# Substitutions in a minibinder against RsmD

An arginine projects from a helix of the Bacillota 16S rRNA (guanine(966)-N(2))-methyltransferase RsmD, one turn from a proline. The starting design, a helical minibinder of 64 residues, lies across both. All structures and binding effects here are computed, not measured.

Target sequence: MRVIAGKAKGTRLGSVPGSGTRPTLDRVKEALFNILQTRISGADFLDLFAGNGGIGIEALSRGARQAVLVDCSPACIRMIRQNLSAAELDGAQVLAMPVHRAVEKLSRAGIQFDIIFLDPPYGQGLVEKTLIQLSRTALLRQGGVVVAEHGVKEEINLSTSKFERNRQEKYGDTVLGFFTLREDEHDCE

Starting binder: MSDLEEFEELVKKYGSEEIKKEFEEFKEDYLEEPDDEQLKQWVELFAGEIKSDEFKELRERVNQ

The two are predicted to dock like this:
């Protein structure tokens, strides 16, 4: 797996052996960052369920101002640090804790992001749960986007949240879903 | 002395300069001290890098 573009283009990234989750295909990562390309430069980026850090590191390489990478696995935390060192990138913060705790902590600190990415393990309802939790915070800046990688058969119900899906892209059995804040039109009056 | 404090001392005593630097950066990513389960995971994660009888003893103790 390699950094595709930017300051660290071509840097080889290590992966955690024996993971139950397959890495994001390079084709999916390239498509993601093509879609995000007008948003990345100068962005504050949040990588939830970061794994080896590949998505957050790619964002930094492409000119994100900073990235916060969250994972609860010590093997992943160690790998993220090794990959950041290999890429020689500044602007990373690593949080070694469960995602739900990181969301609470960042929210209480008043920190906001332009782009939030999540790729939790499949089959546990974590995409919906995390989106609902995020919707109850101010972590996503106005005009920002949440991107979730999930399975094509996964049902995500956001009827009670501030988010709406405005785009999705399918790659075999995988979907990249793009979610934005609903505008509050009734306050105009 | 806690098991965490002993682990930290053994890394300082027996770890290479590269491993000591890596361990300090690894620790900084955890905003709180590890609980017992996390400490087991940390000890196992660094087990191939710290070679001493004292470390073997600690490893056995935290895995009970």
């Amino acid at each position: 797996m390699r950094v595709i573009a930017g300051k660290a283009k071509g840097t080889r990234l290590g992966s955690v052996p024996g993971s139950g989750t397959r890495p994001t295909l390079d084709r999916v990562k390239e498509a993601l960052f093509n879609i995000l390309q007008t948003r990345i430069s100068g962005a504050d980026f949040l990588d939830l369920f970061a794994g080896n850090g590949g998505i957050g590191i790619e964002a930094l390489s492409r000119g994100a101002r900073q990235a916060v990478l969250v994972d609860c696995s010590p093997a992943c935390i160690r790998m993220i640090r090794q990959n950041l060192s290999a890429a020689e990138l500044d602007g990373a913060q690593v949080l070694a804790m469960p995602v739900h705790r990181a969301v609470e902590k960042l929210s209480r600190a008043g920190i906001q992001f332009d782009i939030i990415f999540l790729d939790p393990p499949y089959g546990q309802g974590l995409v919906e749960k995390t989106l609902i939790q995020l919707s109850r915070t101010a972590l996503l800046r106005q005009g920002g986007v949440v991107v979730a990688e999930h399975g094509v058969k996964e049902e995500i119900n956001l009827s009670t949240s501030k988010f709406e899906r405005n785009r999705q892209e399918k790659y075999g059995d995988t979907v990249l879903g793009f979610f934005t804040l609903r505008e509050d039109e009734h306050d105009c009056e | 002395m806690s098991d965490l404090e002993e682990f930290e001392e053994l890394v300082k005593k027996y770890g290479s300069e590269e491993i000591k630097k890596e361990f300090e950066e690894f620790k900084e990513d955890y905003l709180e001290e590890p609980d017992d389960e996390q400490l087991k995971q940390w000890v196992e994660l660094f087990a191939g890098e710290i070679k001493s009888d004292e470390f073997k003893e600690l490893r056995e103790r935290v895995n009970q």

These two target residues, R78 and P74, face the binder's second and third helices, and target R101 and K105 lie farther along the site. Each candidate is built on, and compared with, the best design so far, called the template. Substitutions are always in the binder.

## E22Q/L45S/F46W

Binder E22 forms a salt bridge with target R78 and a hydrogen bond with Q82. In helix 3, L45 covers target P74, A75 and R78, while F46 leans on R78. The candidate is predicted to bind worse and has no reliable pose. Losing both a charge and a nonpolar surface near R78 may be responsible.

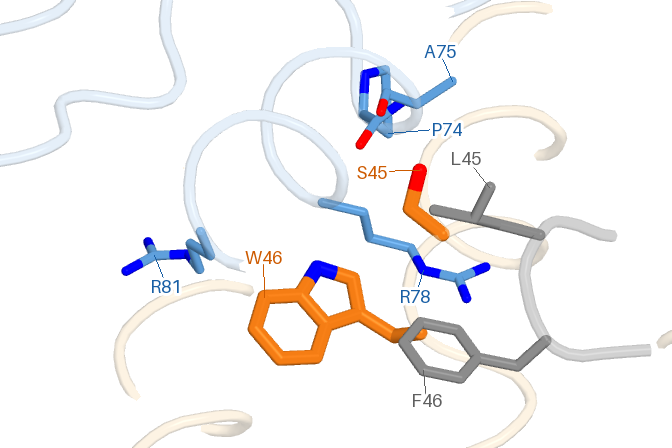
L45S and F46W near target P74, A75, R78 and R81, with old side chains gray, new ones orange and target residues blue. Throughout, dashed lines are the polar contacts of just the one model drawn; the text goes by what most predictions agree on, which may be fewer bonds.

## D3N

D3, in binder helix 1, makes no lasting contact with the target. This substitution is predicted to impair binding. The placement becomes uncertain, for reasons the contacts do not reveal.

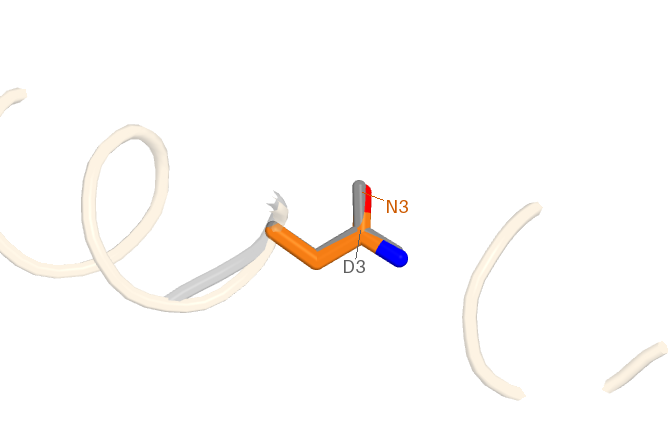
D3N overlaid on the template's pose, with no target residue close enough to draw.

## Y30W

Y30 of binder helix 2 rests against A96 on a target strand. Tryptophan underperforms in silico. No convincing complex emerges, perhaps because the larger ring fits poorly here.

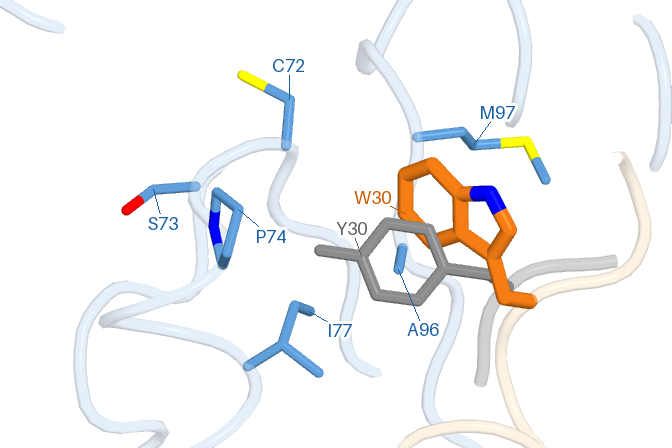
Y30W overlaid on the template's pose, near target P74, I77, A96 and M97.

## E33D

Binder loop residue E33 has no consistent target partner. Shortening it is predicted to be harmful in this template. The pose is unresolved, and no lost E33 contact explains why.

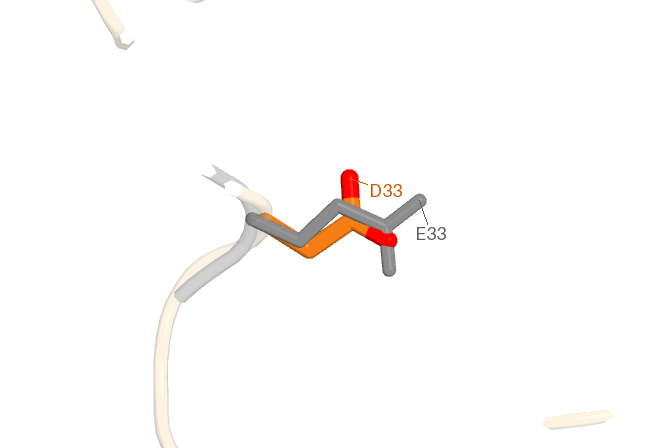
E33D overlaid on the template's pose, with no target residue in range.

## I19A/L45F/E49S

Binder I19 grazes target R78, E49 pairs with its charge, and L45 covers P74, A75 and R78. A weaker binder is expected. The model finds no dependable pose; removal of the E49 salt bridge is a plausible cause, though untested alone.

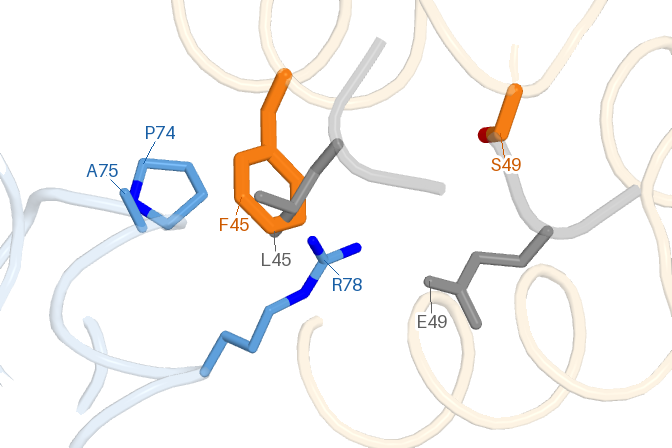
L45F and E49S beside target P74, A75 and R78.

## E25H/Q41K/L45F

Binder E25 brushes target R81, Q41 lies against P74, and L45 spans P74, A75 and R78. The combination is predicted to bind better and becomes the template.

H25 packs against R81, K41 stays on P74, and F45 covers the same residues as leucine, without its backbone hydrogen bond to R78. Elsewhere, binder D35 gains a salt bridge to R101 and Q38 a hydrogen bond to the C72 backbone, while E22 loses Q82. An aromatic face plausibly suits the proline and the arginine's aliphatic stem. Still, L45F also appears in the previous candidate, so it cannot take the credit by itself.

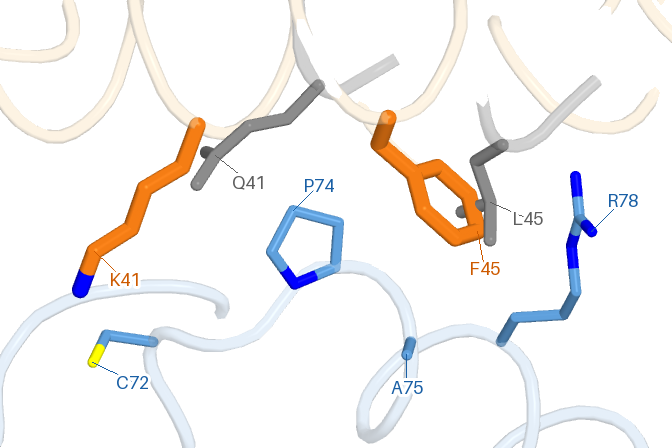
L45F and Q41K beside target C72, P74, A75 and R78.

## E18K

E18, in binder helix 2, has no regular contact with the target. The charge reversal is predicted to impair binding. Lysine finds no partner either, although repulsion from this basic surface could contribute.

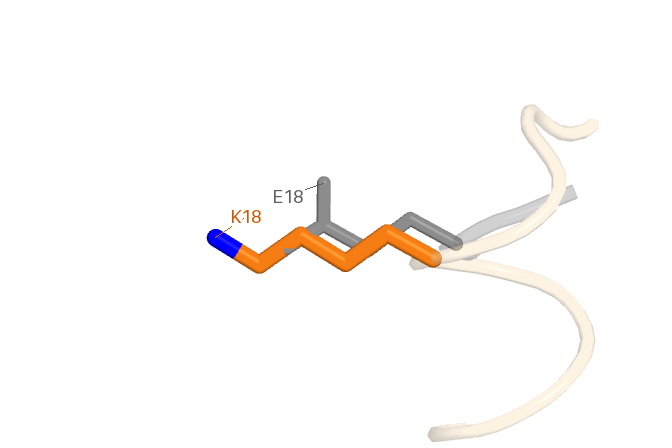
E18K, with no target residue close enough to draw.

## Y30M/W42T/F45E

Three aromatic binder residues change: Y30 on target A96, W42 on P74 and I77, and F45 on P74, A75 and R78. This candidate is expected to be a much weaker binder. It has no credible pose, probably because the patch around P74 loses much of its nonpolar cover and faces a charge instead.

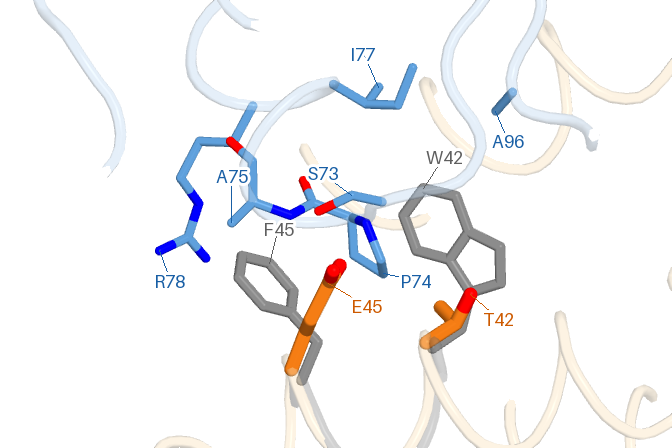
F45E and W42T overlaid on the template's pose, near target P74, A75, I77 and R78.

## L4F/E33D/Q38M

Binder L4 has no stable target contact, and E33 only skims R101. Q38, in helix 3, touches target C72 and hydrogen-bonds to its backbone. Together, the substitutions are predicted to improve binding greatly, and all three enter the template.

M38 packs against C72, M97 and P98, a nonpolar group that should suit its flexible side chain. D33 forms a salt bridge with R101, while F4 remains out of contact. Binder D29 gives up its bridge to R81. Since E33D alone underperforms in the starting design, any benefit from it probably depends on its surroundings.

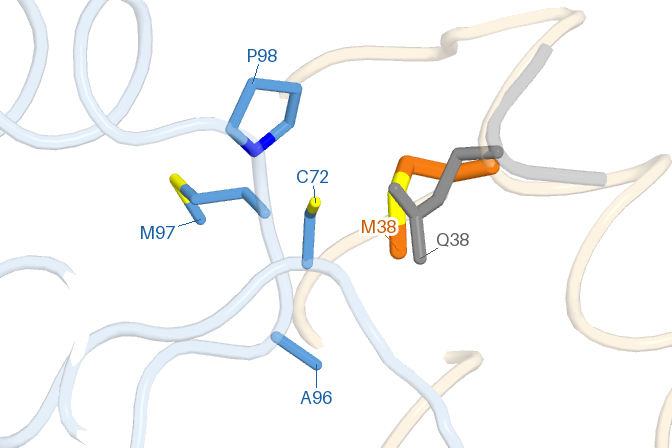
Q38M among target C72, A96, M97 and P98.

## W42F

Binder W42 lies against target P74 and I77. With phenylalanine, the design is predicted to bind far worse. F42 reaches only P74. Binder F26 now meets P74 and I77 and D29 regains R81, but the E32 bridge to K105 and the D33 bridge to R101 disappear. The full indole ring may be needed to seat the wider interface.

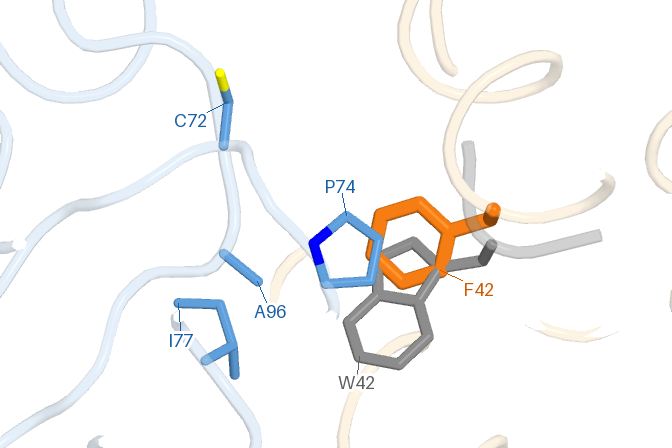
W42F beside target C72, P74, I77 and A96.

## E22V/K41R/E49D

Binder E22 and E49 both form salt bridges with target R78, and K41 touches C72 and P74. The candidate underperforms badly in silico. Its placement is unreliable; removing one acid and shortening the other may leave R78 poorly paired.

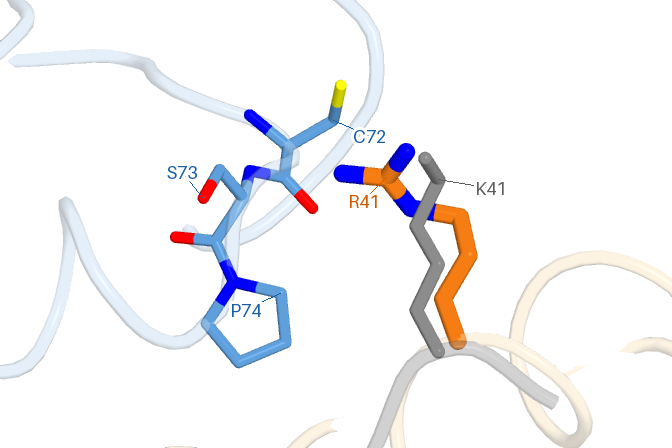
K41R overlaid on the template's pose, near target C72, S73 and P74.

## I19Q

I19, in binder helix 2, makes only glancing contact with target R78. Glutamine is predicted to be helpful and is carried forward. It too scarcely meets R78, but neighbouring E18 now packs against that arginine and hydrogen-bonds to Q82, while D29 loses a hydrogen bond to the A96 backbone. The benefit appears indirect, perhaps through a small shift of the helix.

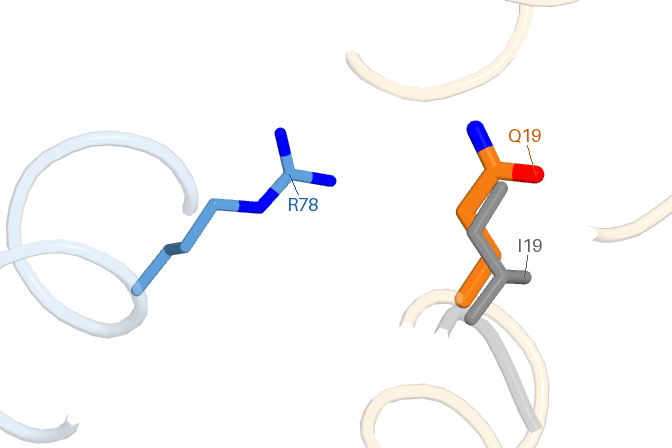
I19Q beside target R78.

## Q19T/P34Q/K41V

Binder Q19 grazes target R78, loop residue P34 grazes R101, and K41 rests on C72 and P74. Predicted binding is far worse. T19 and Q34 have no steady partners, V41 keeps only P74, and E18 loses both R78 and Q82. The shorter branched side chains may disturb the helix 2 contacts or the reach to C72.

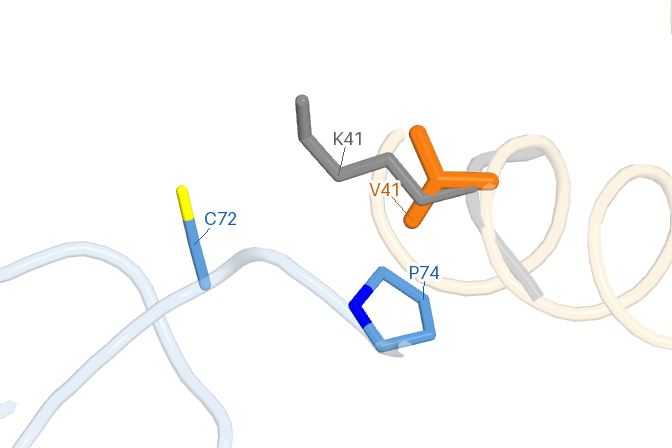
K41V beside target C72 and P74.

## E18S/E22S/W42L

Binder E18 and E22 pair with target R78, E18 also bonds to Q82, and W42 covers P74 and I77. These substitutions are predicted to be very harmful. No trustworthy pose remains, consistent with losing two salt bridges and the large ring at once.

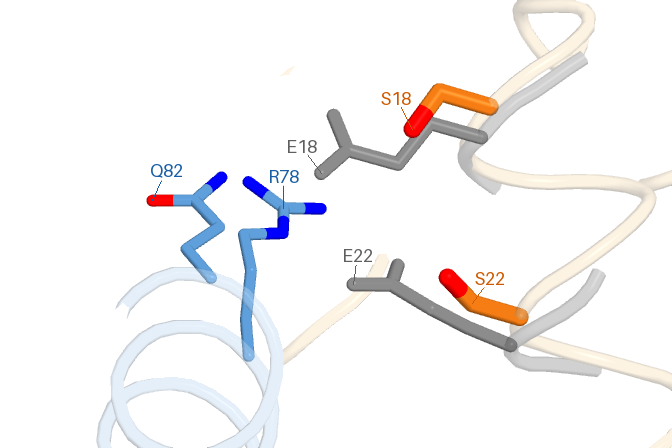
E18S and E22S overlaid on the template's pose, near target R78 and Q82.

## P34Q

Binder P34 sits at the fringe of target R101. On its own, glutamine is predicted to be harmless, with about the same binding, and the template stays. Q34 makes no lasting contact. This suggests that the drop with Q19T/P34Q/K41V comes mainly from the other two substitutions.

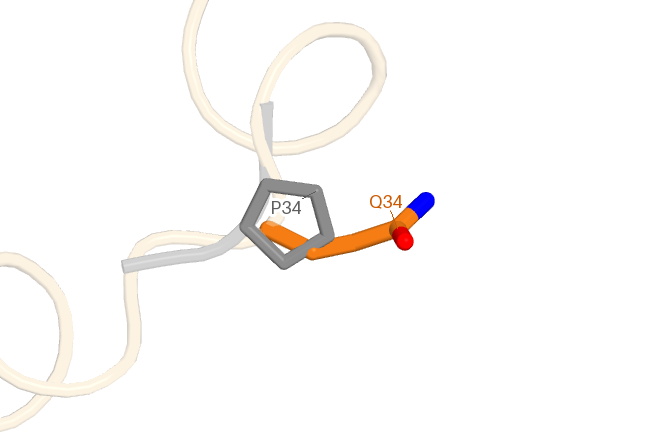
P34Q, with no target residue in range.

## E32V

E32, at the end of binder helix 2, forms a salt bridge with target K105. Valine is expected to give a weaker binder. It has no regular target contact, and E18 also stops packing against R78. The missing charge pair is the likeliest reason.

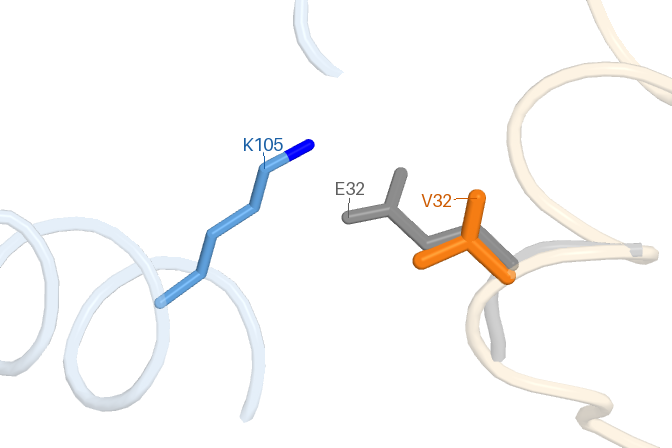
E32V near target K105.

## What the predictions favor

The best design carries L4F/I19Q/E25H/E33D/Q38M/Q41K/L45F. It is predicted to bind far better than the start, with a confidently modelled interface.

Final binder: MSDFEEFEELVKKYGSEEQKKEFEHFKEDYLEDPDDEMLKKWVEFFAGEIKSDEFKELRERVNQ

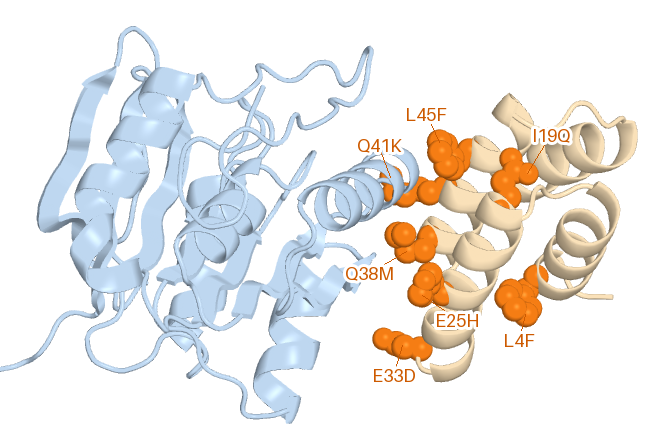
The whole final complex, with the target pale blue, the binder pale orange and side chains that differ from the start as orange spheres.

The predictions favor a nonpolar centre flanked by acids. Binder W42 covers target P74 and I77, F45 covers P74, A75 and R78, and M38 meets C72, M97 and P98. The long side chain of K41 reaches C72 and P74, and H25 lies against R81. On one flank, binder E18, E22 and E49 pair with target R78, with polar Q19 apparently helping indirectly. On the other, D33 and D35 pair with R101, and E32 with K105.

Single substitutions give the firmest support to tryptophan at binder position 42, glutamine at 19 and an acid at 32, and show that position 34 tolerates glutamine. Most other preferences rest on combined changes. The predictions argue against a smaller ring at 42, lysine at 18 and, in the starting design, tryptophan at 30. They also discourage small polar or acidic residues at 45 and removing the acids that face R78 and K105.